A nanobody against a corrinoid adenosyltransferase, trial by trial

Our target is a corrinoid adenosyltransferase from Chloroflexota, or possibly one domain of it: MAEFFTGRGDDGTTGLLGPERIPKHHPRAEAMGAVDEAAAALGLARALLTDESLRSTLLDAQRDLYHLMAEVAAPGEAAGRFRVIDAARVAWLEDEIRRLSHGLRVPSGFVVGGDSPPGGALDLARTVVRRAERRLAGLVDDGQVENVQLLRYLNRLSSLCFVMILAEYQRSGIDPTPARR

The binder is a nanobody, and we start from this sequence: QVQLVESGGGLVQAGGSLRLACIASGRTFDIGTMAWFRQAPGKEREFVAAILWRDGKTYYGESVKGRFTISRDNAKNTVYLQMNRLKPEDTAVYFCAAIEIEIDIVPSPRLYDFWGQGTQVTVSS

Folding the sequences together gives this model.
């Protein structure tokens, strides 16, 4: 049985997949933590949603984020063992976005989030995913992560969150609140 | 990493025309949708026009329909906005925006990941 809290991170370092340990503030550790937080935020949104199709899509995305995080955590040659997120998984996100966007009424100005619990959770998840994307972009630019599909995946995932907010509001009969009166 | 640079703004008399351009540069990316938004002083940012990059389908805000035309040059990663029969009400900063997916829900500014710094268009009466 694996322990969740072993105390080994108390020295300000964290383990990678493989023999290497790095400081917790290292850009790779920051990216993994941001992706972990994104998966948790999607989980909160999924827990609040009642539409089974939306819940299923979020669960699949959470599983993809777990694979993404594993590849980011794997240094050097070990990354290939964890490569699950590819162009087909990115295409899956794009297909879901298009499916959910069909027939949506879209506000033409800025709106504020929080018009329903699942809407608020999805909006938070969207922003957390965007932050994870920025952290991962740094690793890709520095050559520490070579699979650019991971970056594309996070980009599409934040777009999916936005589309889900609109779809959930429309299904629930909620008009989004404008940022300006 | 990805930069959008607008050009072609300026001062024009009412009834005149201007042509804006927006060039996408930086690392290669798969342009999906490009759009123009504008913001007049004291007003919220308003959708002007969008084009789906590969499909070529175009969308226009109601206030500019029939007067403005959006087009693209795929080889140059450039989108254009031809603005005809300009009115003082068209005075605004015009922003180019982009995302990497083609999607029909184009008017929401929150959809777009990349934004230019804007170019001023002033229409004098």
């Amino acid at each position: 049985m694996a322990e969740f809290f072993t105390g080994r991170g108390d020295d300000g370092t964290t383990g990678l997949l493989g023999p290497e340990r790095i400081p917790k503030h290292h850009p790779r550790a920051e990216a993994m933590g941001a992706v972990d937080e994104a998966a948790a935020a999607l989980g909160l949104a999924r827990a609040l949603l009642t539409d089974e199709s939306l819940r299923s899509t979020l669960l699949d995305a959470q599983r993809d984020l777990y694979h993404l995080m594993a590849e980011v955590a794997a240094p050097g040659e070990a990354a290939g063992r964890f490569r699950v997120i590819d162009a087909a998984r990115v295409a899956w996100l794009e297909d879901e976005i298009r499916r959910l966007s069909h027939g949506l009424r879209v506000p033409s100005g800025f709106v504020v989030g929080g018009d329903s619990p699942p809407g608020g959770a999805l909006d938070l998840a969207r922003t957390v995913v965007r932050r994870a994307e920025r952290r991962l972009a740094g690793l890709v630019d520095d050559g520490q992560v070579e699979n650019v599909q991971l970056l594309r995946y996070l980009n599409r995932l934040s777009s999916l969150c936005f589309v889900m907010i609109l779809a959930e509001y429309q299904r629930s009969g909620i008009d989004p609140t404008p940022a300006r009166r | 990493q990805v930069q959008l640079v607008e050009s072609g703004g300026g001062l024009v008399q009412a009834g005149g025309s201007l042509r804006l351009a927006c060039i996408a540069s930086g690392r290669t990316f798969d342009i999906g949708t490009m759009a123009w938004f504008r913001q007049a002083p004291g007003k919220e940012r308003e959708f002007v026009a969008a084009i789906l990059w590969r499909d070529g389908k175009t969308y226009y805000g109601e206030s500019v329909k029939g007067r403005f035309t959006i087009s693209r040059d795929n080889a140059k990663n450039t989108v254009y906005l031809q603005m005809n029969r300009l009115k003082p009400e068209d005075t605004a900063v015009y922003f180019c925006a982009a995302i990497e997916i083609e999607i029909d829900i184009v008017p929401s500014p929150r959809l777009y990941d990349f934004w230019g710094q804007g170019t001023q268009v002033t229409v004098s009466s």

The site combines a helical surface, carrying the target's Ile97, Arg130, Asn155, Arg156 and Phe162, with a loop running through Val106 and Phe110. The nanobody meets it mainly with its long CDR3, while framework residues reach the target's Phe110 and Arg180. We number each chain sequentially, without an antibody scheme. Every structure and binding outcome here is computed, and none is measured.

We begin with Ile105Leu in CDR3, where the isoleucine rests against the target's Ser101 and Val106. The substitution is predicted to be neutral, so we stay with the starting design. Leucine keeps both contacts and also reaches the target's Leu104. This hydrophobic spot apparently accepts either isomer.

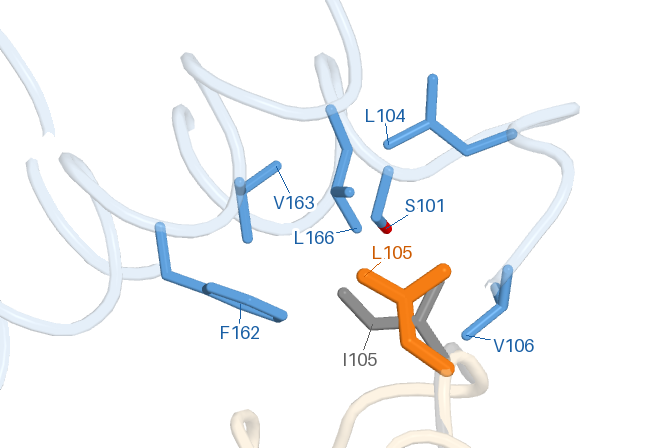
Ile105Leu near the target's Leu104 and Val106, with the old side chain gray, the new one orange and target residues blue. Only one of the repeated predictions is pictured each time, with dashes for its possible hydrogen bonds; the discussion ignores those that don't recur across predictions.

Next comes Leu111Pro, at a CDR3 leucine that leans on the target's Phe162. Predicted binding is far weaker, and we keep the leucine. The variant cannot be placed reliably, so we have no new contacts to read. Proline has a shorter reach and restricts the backbone, and either could matter.

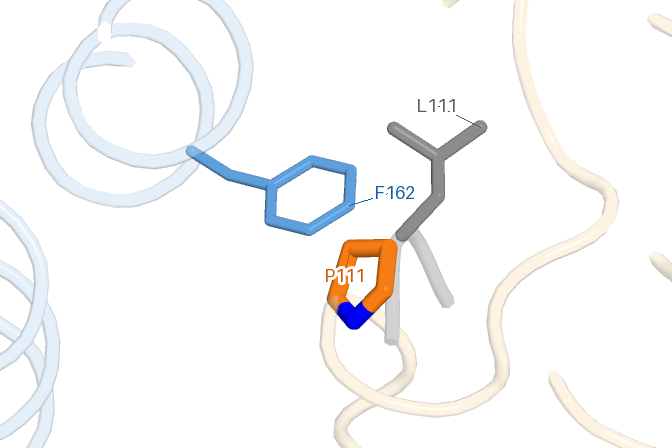
Leu111Pro beside the target's Phe162.

The third trial is Ser108Pro, whose serine also touches the target's Phe162. It comes out far behind in the prediction and is dropped. Again no trustworthy pose emerges. Perhaps this stretch of CDR3 needs a backbone shape that proline cannot adopt.

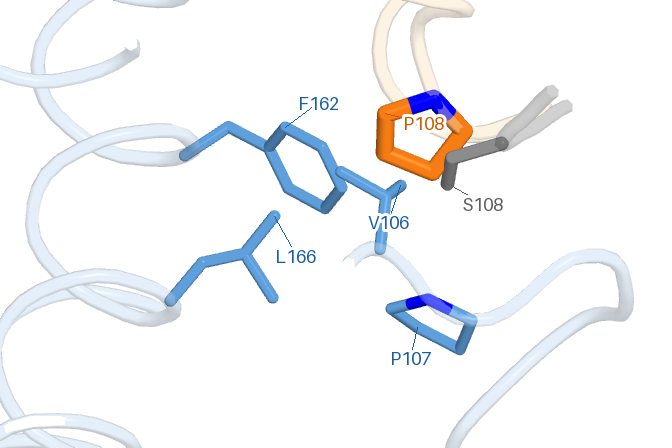
Ser108Pro, laid onto the earlier design's pose, near the target's Val106, Pro107, Phe162 and Leu166.

Now consider Arg110Asn in CDR3. The arginine lies against the target's Phe110 and Phe162, hydrogen-bonds to the backbone of Val111 and forms a salt bridge with Asp123, but also sits near the positive Arg126. The substitution is expected to enhance affinity greatly, giving us a new best design so far. Asparagine keeps the aromatic contacts and the hydrogen bond, and the binder's Trp115 now meets the target's Phe110. Escaping repulsion from Arg126, along with a more compact fit, probably outweighs the lost salt bridge.

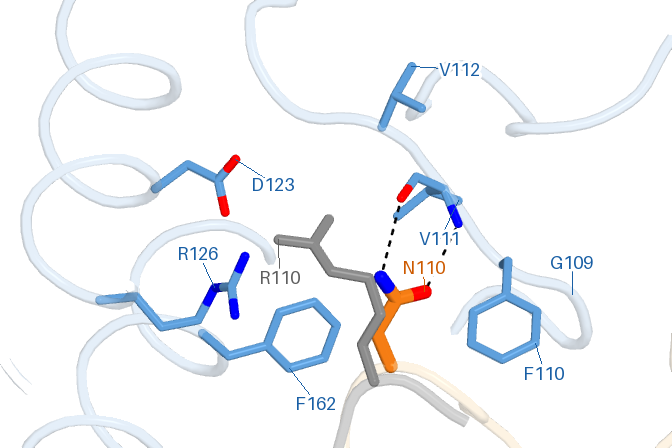
Arg110Asn among the target's Phe110, Val111, Asp123, Arg126 and Phe162.

With Asn110 in place, we try Glu102Leu and Ser108Gly, both in CDR3. The glutamate makes a backbone hydrogen bond with the target's Arg98, and the serine touches Phe162. The pair is predicted to be strongly deleterious and is discarded. The prediction settles on no dependable pose. Glycine may loosen the loop, but we cannot separate its effect from the leucine's.

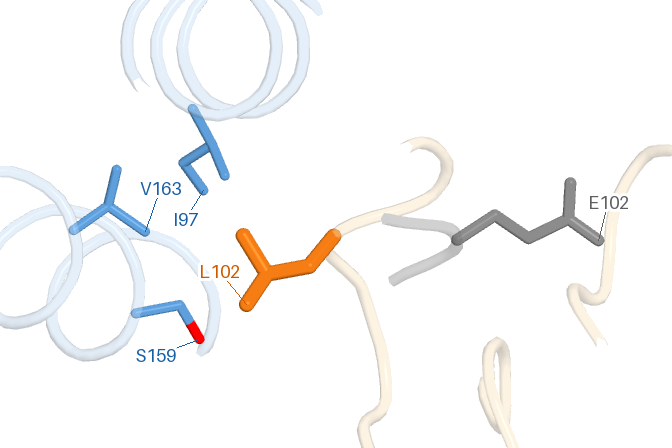
Glu102Leu, laid onto the earlier design's pose, near the target's Ile97, Ser159 and Val163.

The sixth trial combines Pro109Ile and Asn110Trp. The CDR3 proline sits against the target's Gly109 and Phe110, while the asparagine touches Phe110 and Phe162 and bonds to the Val111 backbone. This combination is expected to hurt badly, so neither substitution stays. Tryptophan keeps the aromatic contacts but loses the hydrogen bond, and isoleucine no longer touches Gly109. The binder's Arg45 and Trp115 also leave the target's Phe110, and its Ile105 leaves Leu104. The added bulk may unseat the loop.

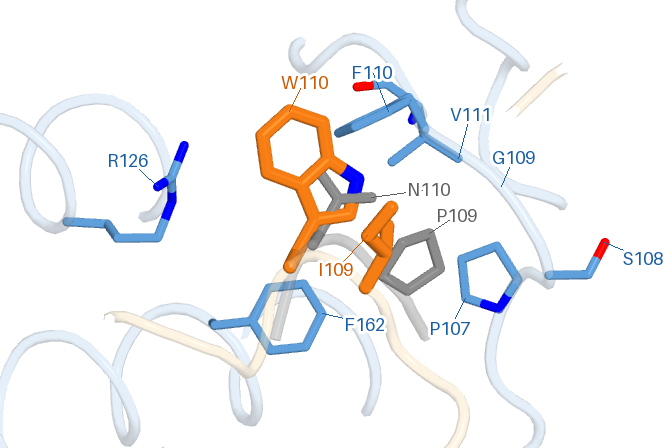
Pro109Ile and Asn110Trp near the target's Gly109, Phe110, Val111 and Phe162.

We then take Pro109Val alone, replacing the same proline against the target's Gly109 and Phe110. Predicted binding is weaker, and the proline remains. Valine makes the same direct contacts, yet the binder's Arg45 and Trp115 again lose the target's Phe110. So position 109 seems to influence how its neighbors gather around that ring.

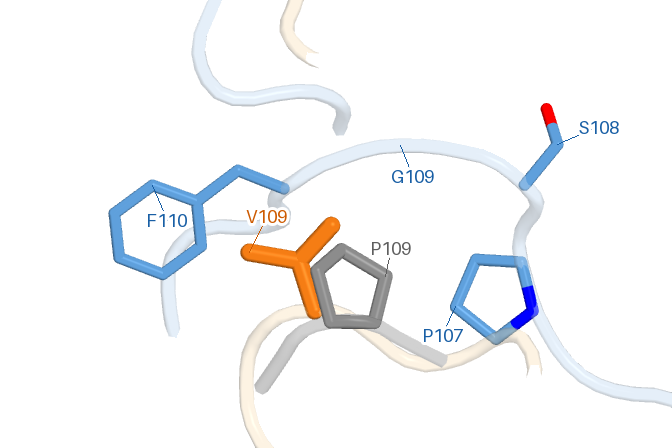
Pro109Val beside the target's loop from Pro107 to Phe110.

The eighth trial pairs Pro107Arg with Asp113His in CDR3. This proline only grazes the target's Pro107 and Ser108, whereas the aspartate forms a salt bridge with Arg130 and a hydrogen bond with Asn155. The pair comes out ahead in the prediction, and both join the best design so far. The new arginine still makes only glancing contact, while histidine lies against Arg130 and hydrogen-bonds to both it and Asn155.

Elsewhere, the binder's Arg27 and Asp30 in CDR1 gain salt bridges with the target's Asp141 and Arg156, respectively. The binder's Glu100 loses its bridge to Arg156, its Ile101 leaves Glu94, and its Arg54 approaches the like-charged Arg98. A small shift in seating that engages CDR1 may explain the gain, though we cannot credit either substitution alone.

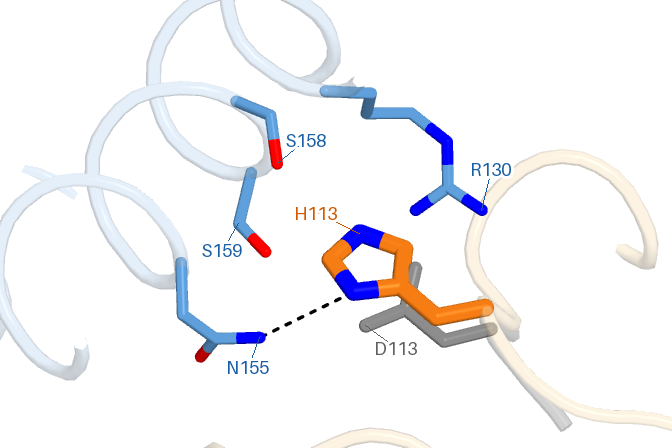
Asp113His near the target's Arg130 and Asn155.

From this design we try Ser108Leu with Asn110Thr. The serine touches the target's Phe162, and the asparagine has its aromatic contacts and its bond to the Val111 backbone. Together they are expected to reduce affinity, and we set them aside. Leucine extends to the target's Val106 and Pro107. Threonine keeps the hydrogen bond and rests on Val111 and Phe162, but lets go of Phe110. That loss might outweigh the leucine's extra reach, although the effects are entangled.

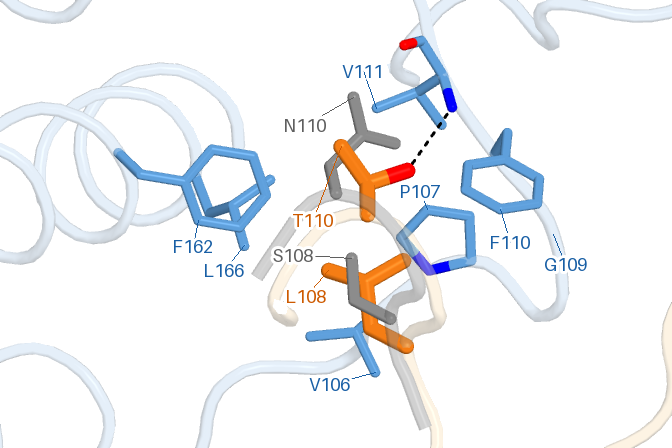
Ser108Leu and Asn110Thr near the target's Val106, Pro107, Phe110, Val111 and Phe162.

The tenth trial is Glu100Gln with Pro109Asn. The CDR3 glutamate now touches and hydrogen-bonds to the target's Asn155, close to the negative Glu133, and the proline still meets Gly109 and Phe110. Predicted binding is about the same, so the best design so far stands. Glutamine keeps Asn155, removes the like-charge pairing and adds a backbone hydrogen bond with Arg156, while asparagine preserves the proline's contacts. Both substitutions may be harmless, or a gain may cancel a loss.

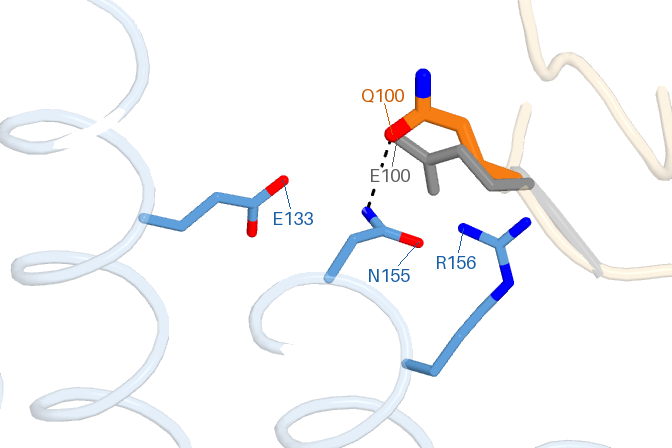
Glu100Gln near the target's Glu133, Asn155 and Arg156.

Next we take Phe29Ser in CDR1 with Asn110Phe. The binder's Phe29 has no lasting contact with the target, while its Asn110 bonds to the Val111 backbone beside Phe110 and Phe162. The variant falls far behind in the prediction and is not kept. Serine finds no steady partner either. The new phenylalanine touches the target's Phe110, Val111 and Phe162 but, like tryptophan, lacks the hydrogen bond. The binder's Asp30 also loses its bridge to Arg156, so a disturbed CDR1 could share the blame.

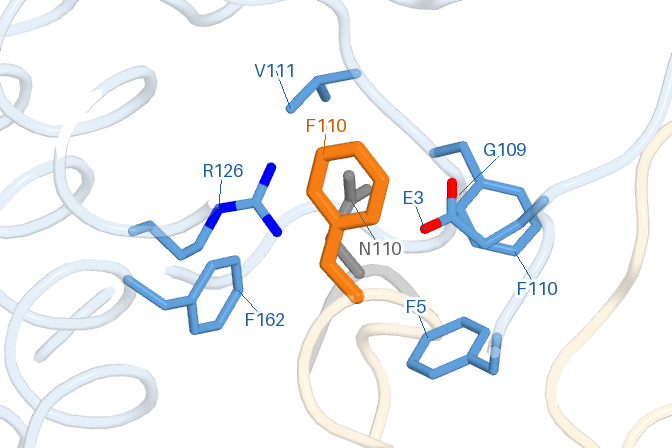
Asn110Phe near the target's Phe110, Val111, Arg126 and Phe162.

The twelfth trial joins Ile105Val and Pro109Asp. The isoleucine contacts the target's Ser101 and Val106, and the proline its Gly109 and Phe110. We get much weaker predicted binding and keep neither. The shorter valine reaches only Val106. Aspartate retains the proline's contacts, but the binder's Arg45 and Trp115 once more leave the target's Phe110. Thinner packing and a charge beside an aromatic ring are both plausible costs.

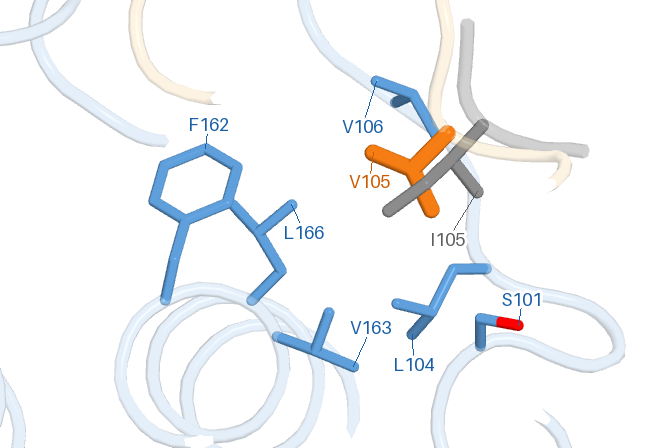
Ile105Val near the target's Ser101, Leu104 and Val106.

We turn to Ile103Leu with Asn110Lys. This CDR3 isoleucine lies against the target's Ile97 and Ser101, and the asparagine holds Phe110, Phe162 and the Val111 backbone. The pair is predicted to be deleterious, so we leave it out. Leucine trades Ser101 for Arg98. Lysine keeps the hydrogen bond and Phe162, loses Phe110, and recreates the original arginine's situation, bridged to Asp123 but close to Arg126. That fits the idea that positive charge is unwelcome here, though the leucine may contribute.

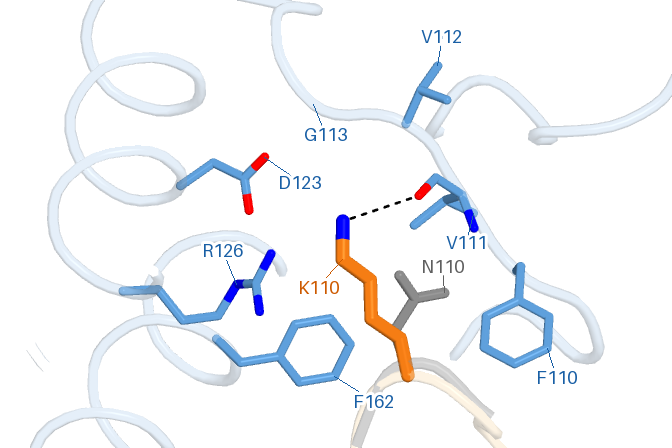
Asn110Lys near the target's Val111, Asp123, Arg126 and Phe162.

Now we move to CDR1 for Arg27His and Asp30Phe. The arginine forms a salt bridge with the target's Asp141 and touches Leu151, while the aspartate bridges to Arg152 and Arg156. These substitutions are expected to hurt, and both original residues stay. Histidine manages a hydrogen bond to Asp141, and phenylalanine rests on Val148 and Arg152, but the salt bridges are gone. This charged patch seems to prefer complementary charges to rings.

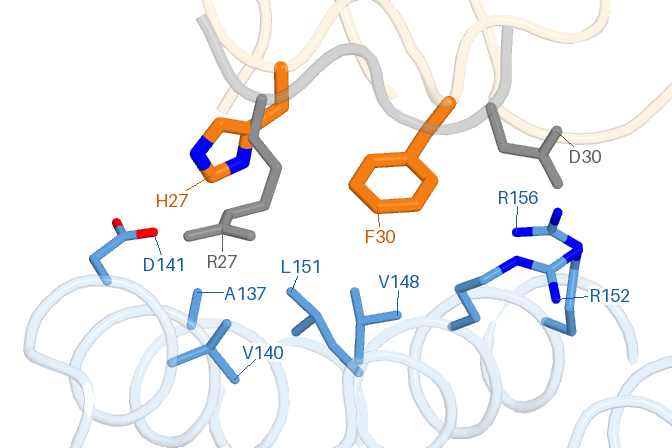
Arg27His and Asp30Phe near the target's Asp141, Val148, Arg152 and Arg156.

The fifteenth trial brings Glu100Thr together with Ser108Met. The glutamate binds the target's Asn155 near the like-charged Glu133, and the serine touches only Phe162. The pair is predicted to be beneficial, and we adopt both. Threonine keeps Asn155 without the charge, while methionine spreads across the target's Val106, Pro107, Val111, Phe162 and Leu166. The binder's Gly42 regains a backbone hydrogen bond with Arg180, although its Trp115 leaves Phe110 and its Ile101 leaves Arg156. Flexible methionine probably fills a hydrophobic hollow that serine left open, but threonine may share the credit.

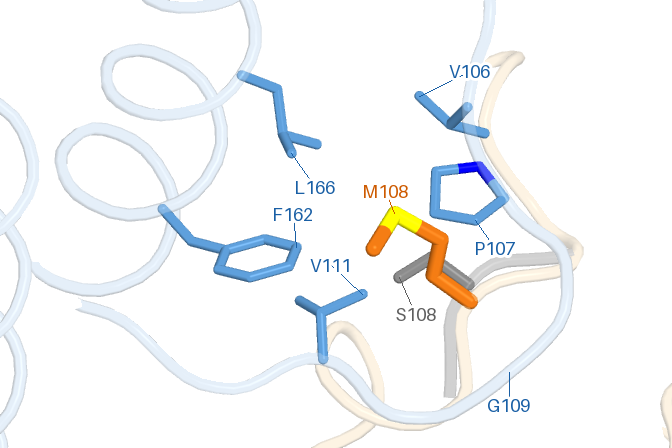
Ser108Met among the target's Val106, Pro107, Val111, Phe162 and Leu166.

That design is the best overall, carrying Glu100Thr, Pro107Arg, Ser108Met, Arg110Asn and Asp113His. Its interface is modelled with confidence, and its predicted binding is far stronger than at the start.

Here is its sequence: QVQLVESGGGLVQAGGSLRLACIASGRTFDIGTMAWFRQAPGKEREFVAAILWRDGKTYYGESVKGRFTISRDNAKNTVYLQMNRLKPEDTAVYFCAAITIEIDIVRMPNLYHFWGQGTQVTVSS

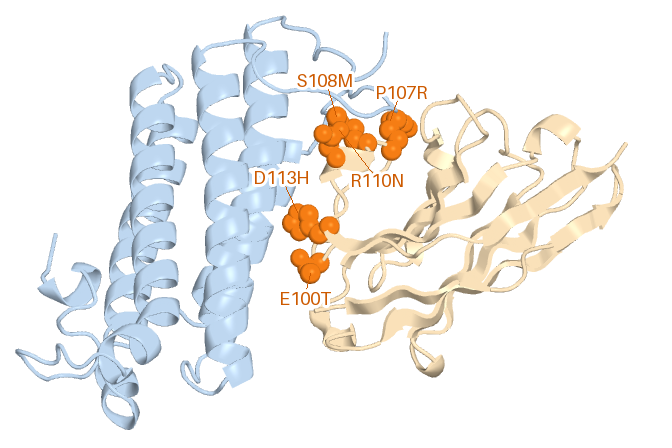
The whole final complex, with the target pale blue, the binder pale orange and the side chains that differ from the start as orange spheres.

So what does this target want? The predictions favor a CDR3 that covers the hydrophobic surface around the target's Phe110 and Phe162, with isoleucine or leucine at binder position 105, methionine at 108, proline at 109 and leucine at 111. At 110, the clearest single lesson, they favor asparagine, which is compact and neutral and bonds to the target's Val111 backbone while touching both rings. On the polar side, they favor the binder's Thr100 and His113 around the target's Asn155 and Arg130, its Arg27 facing Asp141, and its Asp30 facing Arg152 and Arg156, though all of these were tested only in pairs.

The predictions argue against proline at binder positions 108 and 111, valine at 109 and arginine at 110. With less certainty, they also discourage lysine or large aromatics at 110, glycine at 108, and giving up the CDR1 salt bridges.